# Substitutions in an antibody against a DUF982 protein

The target is a DUF982 domain-containing protein from Hyphomicrobiales, possibly shown as a single domain. Its site combines helices and loops. The binder is an antibody Fv, numbered sequentially along each chain. All structures and binding outcomes here are model predictions, not measurements.

Target: MKSHSSQALAADFTFTHVVALEIDGRWRFVETVDQALECLHEEFIGHDGPSFRRALNTCEAVFAGLVPAEGMRAAFVVAAMEAGYPFEVHARDQTLLERRIDVETENALIDVLMHTEP

Starting Fv: VH: QVQLQESGPGLVKPSETLSLTCSISGVSLEDLVTSWIRQSPGKGLEWIGYIAYFGFELYNPSLKSRLTISVDTSKNQFSLKITSVTAADTAVYYCASLLLDETHIREYWGQGTPVTVSS VL: EIVLTQSPATLSVSPGGRASLSCRASQSIGRSVSWYQQKPGQAPRLVIYGDSRRVTDISPRFSGSRSGTDFNLTISRMQSGDFAVYFCQQFYGDLFTFGQGTKLEIK

Here is the predicted structure of the unmutated complex.
Amino acid sequence: MKSHSSQALAADFTFTHVVALEIDGRWRFVETVDQALECLHEEFIGHDGPSFRRALNTCEAVFAGLVPAEGMRAAFVVAAMEAGYPFEVHARDQTLLERRIDVETENALIDVLMHTEP
Amino acid sequence: QVQLQESGPGLVKPSETLSLTCSISGVSLEDLVTSWIRQSPGKGLEWIGYIAYFGFELYNPSLKSRLTISVDTSKNQFSLKITSVTAADTAVYYCASLLLDETHIREYWGQGTPVTVSS
Amino acid sequence: EIVLTQSPATLSVSPGGRASLSCRASQSIGRSVSWYQQKPGQAPRLVIYGDSRRVTDISPRFSGSRSGTDFNLTISRMQSGDFAVYFCQQFYGDLFTFGQGTKLEIK
């Protein structure tokens, strides 16, 4: 579902570097302001410290057209650090591609193990 | 009240380094995203770079090779250096800060400091 | 390169009149435009962001709008303090760009 400000500009809110973030044993990739905001709302429950709040405020400033998307990526990483979530920051290169394959393989294995019953 | 003040030399010789400081009072640097901007008759307003204490740095690509922007949290200051200056760097230099809080959008500017590059 | 082109370069308006300032992006940039006011000897001041949102304490006589790549700032019932240079500003990627400015002067 798109909001007015999110719908028009999703592609323009792409980070230059990708954040990989581990929550509950699963790695995921956060590549856009929208994905970072969704992650803050859904995966940071109980983590309402100053860095979390700055990340939310930075996101609002990005949607207002006052801060570039990389500002949100930086604020999001500090929020992840404050929450104690392991993270990696990747340039968009061959190393990231290899990392994506490893994560997809591991998540598929986790999914099989979680669905071992009929 | 939040106040920004630029300071530095008014005259710099060609090929030398331009150094400026933006001093901030009334708010912690932790809550700011700060820009350096310059204004000249030939180029108008030109963005130089962004910095925030939480690790955000973004530089104008045309200046990046000559440019350092830094923060000193103990002094509540941002700094700008441009190396190897030429007449094209003559401008009024501003710092401007966006306050990140949950209320209203607020942007604060210094008064500007003129810099002339001349032998 | 994305260019913001402001027109006209100079606009003359009588006190009490209405000004309409144009800013056009050279291609679709997909981002909101901000508007800055600058009076002689002063730093620029943000007046409109997000195409149409007024900064706190900016008079509702100021309004902004967008149609595609065309952005407008309208000032109604012009007062003496409104005569200034106005700049539009936009991000493209991670680079801020400013228009060249429109000088709004008394007719």
């Amino acid at each position: 579902m798109k909001s007015h400000s999110s719908q028009a500009l999703a592609a323009d809110f792409t980070f230059t570097h990708v954040v990989a973030l581990e929550i509950d044993g699963r790695w995921r990739f956060v590549e856009t302001v929208d994905q970072a905001l969704e992650c803050l709302h859904e995966e940071f429950i109980g983590h309402d410290g100053p860095s979390f709040r700055r990340a939310l405020n930075t996101c609002e400033a990005v949607f207002a057209g006052l801060v570039p998307a990389e500002g949100m990526r930086a604020a999001f990483v500090v929020a992840a650090m404050e929450a104690g979530y392991p993270f990696e920051v990747h340039a968009r290169d061959q190393t990231l591609l290899e990392r994506r394959i490893d994560v997809e393989t591991e998540n598929a294995l986790i999914d099989v193990l979680m669905h071992t019953e009929p | 009240q939040v106040q920004l003040q630029e300071s530095g030399p008014g005259l710099v010789k060609p090929s030398e380094t331009l150094s400026l400081t933006c001093s901030i009072s009334g708010v912690s640097l932790e809550d700011l995203v700060t820009s350096w901007i310059r204004q000249s008759p030939g180029k108008g307003l030109e963005w130089i770079g962004y910095i925030a204490y939480f690790g955000f740095e973004l530089y104008n690509p045309s200046l990046k090779s000559r440019l350092t922007i830094s923060v000193d949290t103990s002094k509540n200051q941002f700094s700008l250096k441009i190396t190897s200056v030429t007449a094209a760097d003559t401008a009024v230099y501003y710092c401007a800060s966006l306050l990140l809080d949950e209320t209203h959008i607020r942007e604060y500017w210094g008064q500007g400091t003129p810099v002339t590059v001349s032998s | 390169e994305i260019v913001l082109t402001q027109s006209p370069a100079t606009l003359s308006v009588s006190p009490g009149g209405r000004a309409s300032l144009s800013c056009r992006a050279s291609q679709s940039i997909g981002r909101s435009v901000s508007w800055y006011q600058q009076k002689p000897g002063q730093a620029p001041r943000l007046v409109i962001y997000g195409d149409s949102r007024r900064v706190t304490d900016i008079s509702p006589r100021f309004s902004g709008s967008r149609s595609g790549t065309d952005f407008n700032l309208t000032i109604s019932r012009m007062q003496s303090g409104d005569f200034a240079v106005y700049f539009c500003q936009q991000f493209y990627g991670d680079l801020f760009t400013f228009g060249q400015g429109t000088k709004l002067e008394i007719k």

Binder residues are marked heavy-chain or light-chain; unmarked residues are the target's. Initially, both chains surround the G65–P68 loop, while the heavy chain also meets helical residues R54 and E70–A75. Each mutant is made from, and compared with, the best design so far, called the reference.

## Heavy-chain D101S; light-chain F91I and G93R

Relative to the reference, these substitutions make a better predicted binder, which becomes the new reference. Light-chain R93 hydrogen-bonds to D12 through backbone, where glycine had no steady contact, and light-chain R31 gains a salt bridge to D12. Light-chain I91 covers G65–P68 as phenylalanine did, and heavy-chain 101 still only grazes N57. Engaging D12 plausibly helps, though no substitution is tested alone.

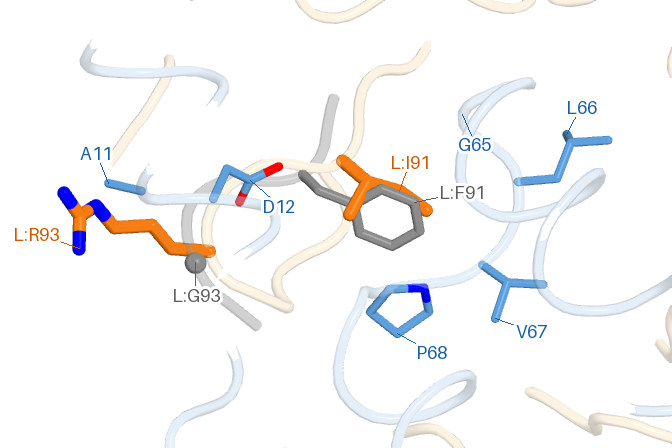
Light-chain F91I and G93R near D12 and G65–P68, with old side chains gray, new ones orange and target residues blue. Dashes in these pictures mark polar contacts in a single prediction; a bond that most other predictions lack is treated as absent in the text.

## Heavy-chain F56Y and L100G; light-chain R31D

This mutant is predicted to engage the target less tightly than the reference, and in a different pose. Light-chain D31 loses arginine's salt bridge, offering acidic D12 a like charge instead. Heavy-chain G100 has no side chain to rest against T58, and heavy-chain Y56 leaves P68 and G71 while hydrogen-bonding to R73.

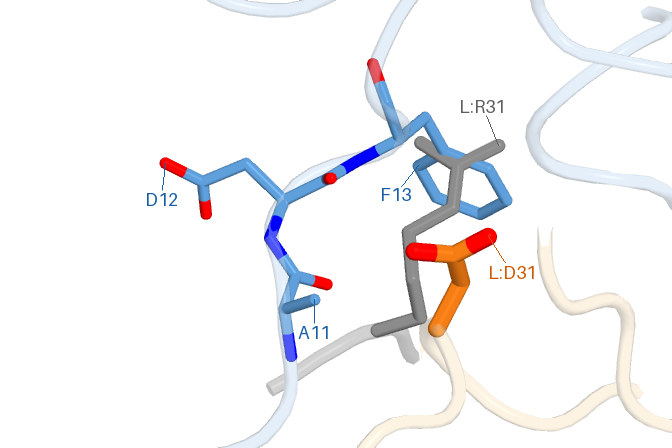
Light-chain R31D near A11, D12 and F13, with the old binder laid onto the new pose.

## Heavy-chain L58M and E102D

All told, this variant is predicted to bind more weakly. Heavy-chain M58 keeps leucine's contacts with P68 and E70, but heavy-chain D102 loses glutamate's backbone hydrogen bond to N57. The pose shifts, separating heavy-chain F56 from P68 and heavy-chain L100 from T58, which may account for the decline.

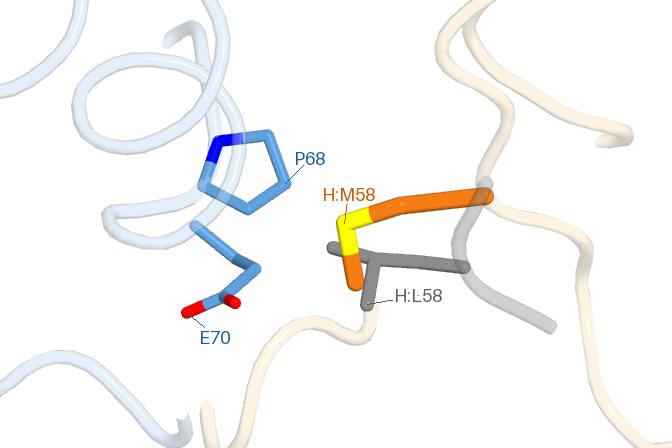
Heavy-chain L58M beside P68 and E70.

## Heavy-chain D31G and F56Y; light-chain G30N

These substitutions give a roughly equivalent predicted binder, so the reference stays. Heavy-chain G31 gives up the salt bridge to R54. Heavy-chain Y56 leaves P68, G71 and A74 for H17, R73 and V89, staying on E70, while light-chain 30 still just brushes L9. The new contacts may offset the losses.

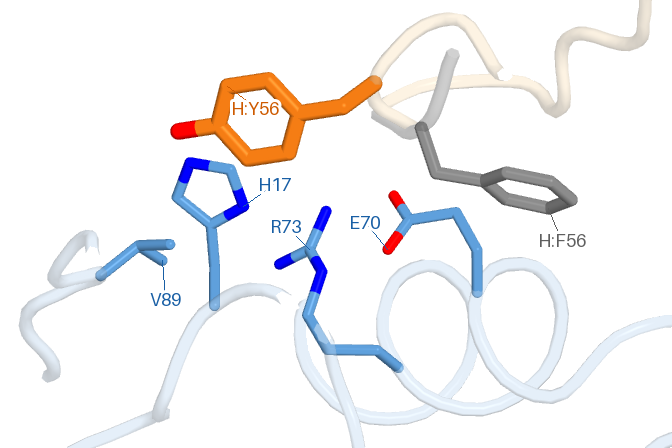
Heavy-chain F56Y near H17, E70, R73 and V89, with the old binder laid onto the new pose.

## Heavy-chain E30V and L98K; light-chain S34F

This mutant is expected to engage the target far less tightly than the reference. It cannot be placed reliably, so its contacts are unknown. Lysine brings charge where heavy-chain L98 lay against hydrophobic L66, and phenylalanine adds bulk where light-chain S34 skirted G65 and L66. Either could be disruptive. Heavy-chain E30 had bonded to R54 through backbone, which valine could in principle preserve.

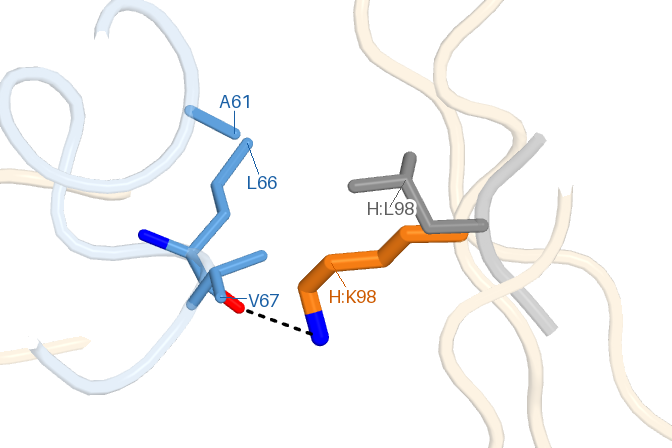
Heavy-chain L98K near A61, L66 and V67.

## Heavy-chain Y53A and L98V; light-chain R31N

Overall, this variant is predicted to bind more strongly, and it becomes the reference. Heavy-chain 98 moves from L66 to V67, heavy-chain V33 joins it there, and heavy-chain I105 reaches A61. Light-chain N31 still touches D12, without arginine's salt bridge. Heavy-chain 53 has no steady contact before or after. Better hydrophobic packing around V67 is a possible explanation.

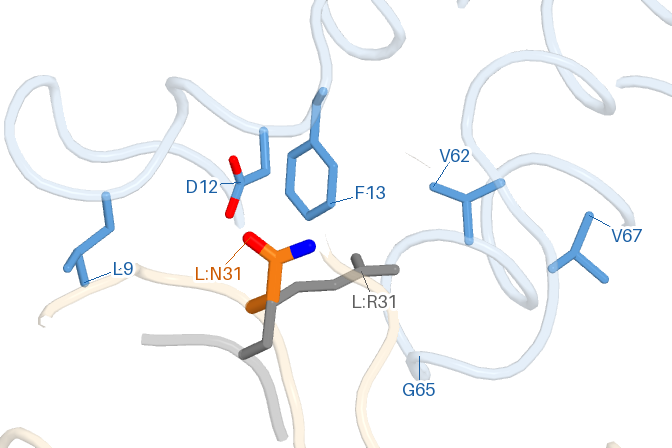
Light-chain R31N near D12, F13 and V62.

## Heavy-chain F56L; light-chain S34G and Q89A

Compared with the reference, these substitutions leave predicted binding about equal and are not kept. Heavy-chain L56 retains E70 and G71 but loses P68 and A74. Light-chain A89 forfeits glutamine's hydrogen bond to the G65 backbone, and light-chain G34 loses serine's faint contacts. These interactions seem dispensable here.

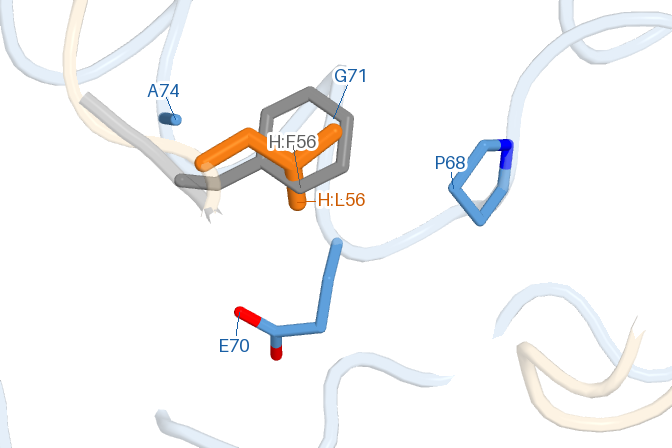
Heavy-chain F56L beside P68, E70, G71 and A74.

## Heavy-chain E30I and Y50T

The binder bearing this pair is predicted to engage the target more tightly, and it takes over as the reference. Heavy-chain I30 keeps the backbone hydrogen bond to R54 and adds packing, as suits arginine's long aliphatic stem. Heavy-chain T50 loses tyrosine's contact with P68. Meanwhile, light-chain S28 reaches L9, light-chain G30 bonds to A10 backbone to backbone, and light-chain D94 settles against E70. The smaller threonine may let the light chain seat better.

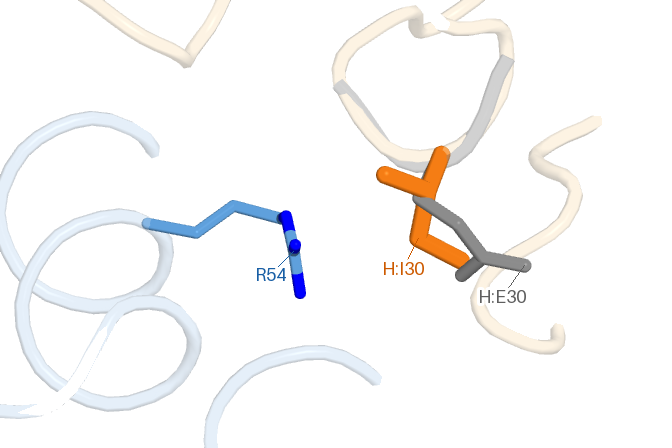
Heavy-chain E30I beside R54.

## Heavy-chain E102P; light-chain S32Q and I91V

On balance, this variant is predicted to bind much like the reference, which stays. Heavy-chain P102 replaces a backbone hydrogen bond to N57 with packing. Light-chain Q32 loses serine's bond to the F63 backbone, and light-chain V91 touches only P68 of the G65–P68 loop. The contacts do not explain why these losses cost so little.

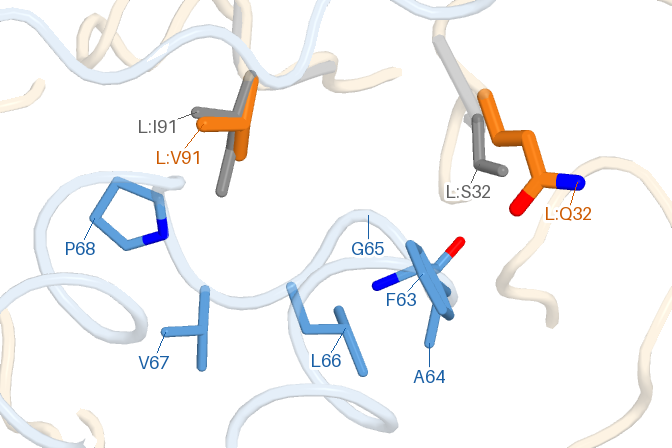
Light-chain I91V and S32Q along F63–P68.

## Light-chain N31G and Y92N

Relative to the reference, this pair makes an equivalent predicted binder and is set aside. Light-chain G31 loses asparagine's packing on A11 and its bond to the D12 backbone. Light-chain N92 hydrogen-bonds to D12 where tyrosine packed, and light-chain G30 switches its bond from A10 to D12. This loop apparently accepts alternative polar arrangements.

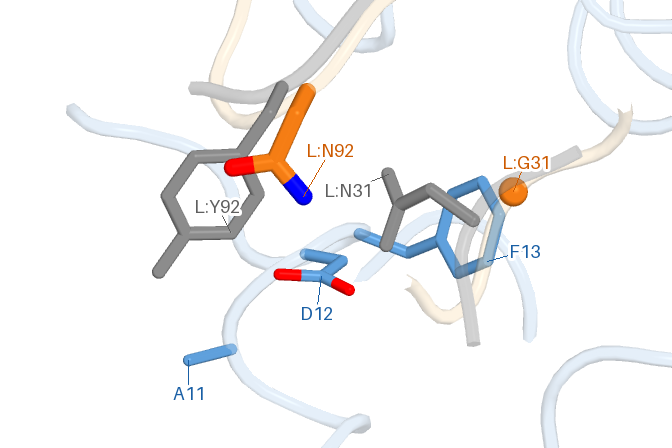
Light-chain N31G and Y92N near A11, D12 and F13.

## Heavy-chain F56H; light-chain N31Y and D94R

This mutant is modelled as engaging the target far less tightly than the reference. Light-chain R94 replaces a like-charge pairing with a salt bridge to E70, but loses aspartate's packing on P68 and bonds to the A69 and E70 backbone. Heavy-chain H56 leaves the P68–A74 surface for H17 and R73, and heavy-chain F54 loses R54, A74 and A75. Light-chain Y31 touches D12 without the earlier hydrogen bond. The added charge pairing seemingly cannot repay these losses.

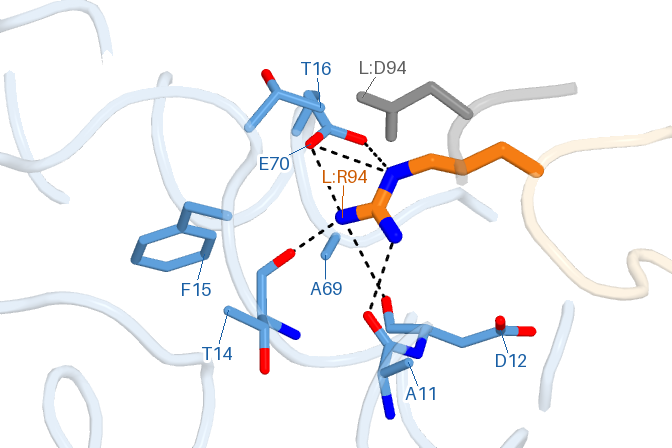
Light-chain D94R near T14, T16, A69 and E70.

## Light-chain S34F and F96R

All told, this variant is predicted to bind far more weakly. Light-chain F34 presses against G65 and L66, which serine only skirted, while light-chain R96 loses phenylalanine's packing on P68. Light-chain contacts with L9–A11 also disappear. Both mutants containing light-chain S34F fare very poorly, whereas glycine is tolerated. This suggests crowding, although the substitution is never isolated.

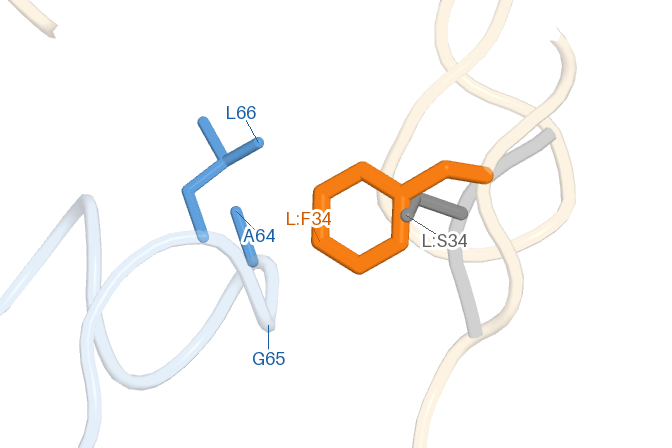
Light-chain S34F beside A64, G65 and L66.

## Heavy-chain F56Y and S101Q; light-chain G30P

Against the reference, these substitutions make a poorer predicted binder. Heavy-chain Y56 keeps phenylalanine's contacts this time, and heavy-chain Q101 gains a backbone hydrogen bond to N57 as heavy-chain E102 loses its own. Light-chain P30 loses glycine's bond to A10, and neighbouring contacts with L9 and A11 go too. Proline's rigid backbone may fit poorly here.

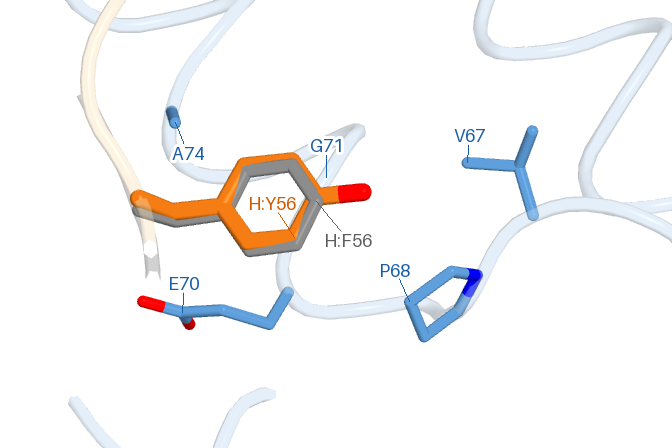
Heavy-chain F56Y beside P68, E70, G71 and A74.

## Light-chain S32V and Y92L

The binder bearing this pair is expected to engage the target about as tightly as the reference, which stays. Light-chain V32 lacks serine's hydroxyl and its bond to the F63 backbone, and light-chain L92 only grazes D12, where tyrosine packed. New packing of heavy-chain V98 on L66 and heavy-chain I105 on A64 may compensate.

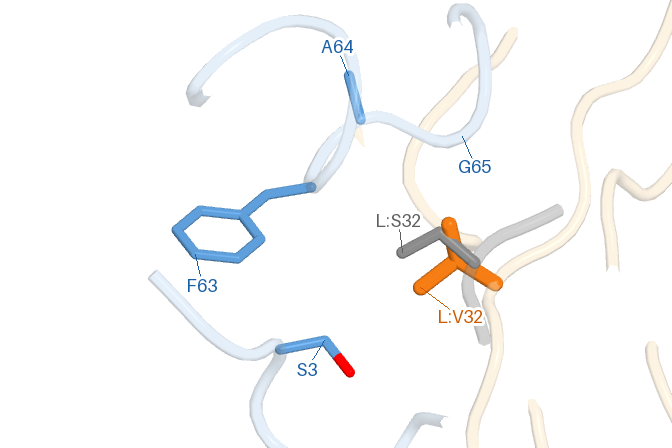
Light-chain S32V near F63, A64 and G65.

## Heavy-chain L100T; light-chain D94E and F96P

Overall, this variant is predicted to bind more weakly. Light-chain E94 keeps the like charge beside E70 but loses aspartate's bonds to the A69 and E70 backbone, perhaps because it is too long. Light-chain P96 loses P68, and heavy-chain T100 keeps N57 and T58 but no longer reaches R54.

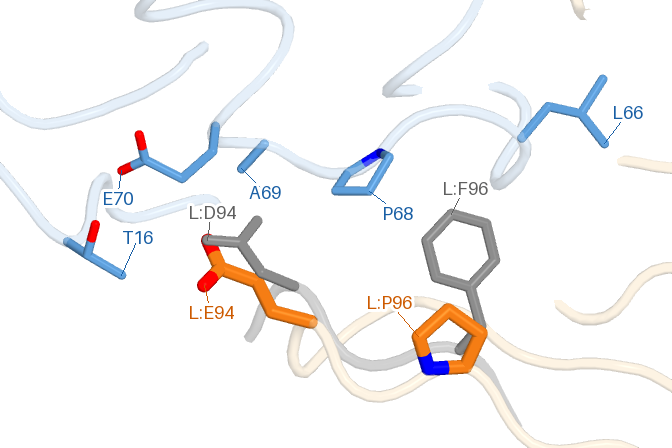
Light-chain D94E and F96P near P68, A69 and E70.

## The best design

The best design carries heavy-chain E30I, Y50T, Y53A, L98V and D101S with light-chain R31N, F91I and G93R. It is predicted to bind far better than the starting Fv, with a confidently modelled interface.

Final Fv: VH: QVQLQESGPGLVKPSETLSLTCSISGVSLIDLVTSWIRQSPGKGLEWIGTIAAFGFELYNPSLKSRLTISVDTSKNQFSLKITSVTAADTAVYYCASVLLSETHIREYWGQGTPVTVSS VL: EIVLTQSPATLSVSPGGRASLSCRASQSIGNSVSWYQQKPGQAPRLVIYGDSRRVTDISPRFSGSRSGTDFNLTISRMQSGDFAVYFCQQIYRDLFTFGQGTKLEIK

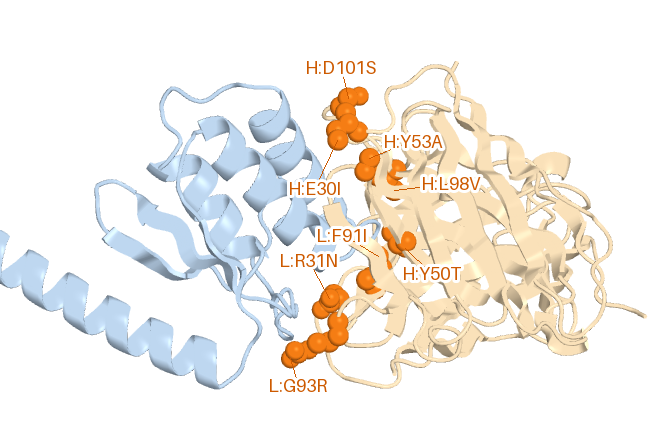
The final complex, with the target pale blue, the binder pale orange and side chains that differ from the start as orange spheres.

## What this target wants

The predictions favor hydrophobic packing around L66, V67 and P68, supplied by heavy-chain V33, V98 and I105 and light-chain Y49, I91 and F96. On the helices, they favor heavy-chain I30 and L100 against R54, heavy-chain F54 against A74 and A75, and phenylalanine or leucine at heavy-chain 56.

Polar groups suit the edges. Light-chain R93 forms a salt bridge with D12, and light-chain D94 bonds to the A69 and E70 backbone despite the nearby like charge. Light-chain 30 and 31 do well with glycine or asparagine, while light-chain 32 and 92 tolerate varied side chains.

The predictions argue against bulk at light-chain 34, proline at light-chain 30, charge at heavy-chain 98, shortening heavy-chain L100, and giving up the contacts of light-chain D94 or F96. Since every mutant combines substitutions, each of these preferences is an inference.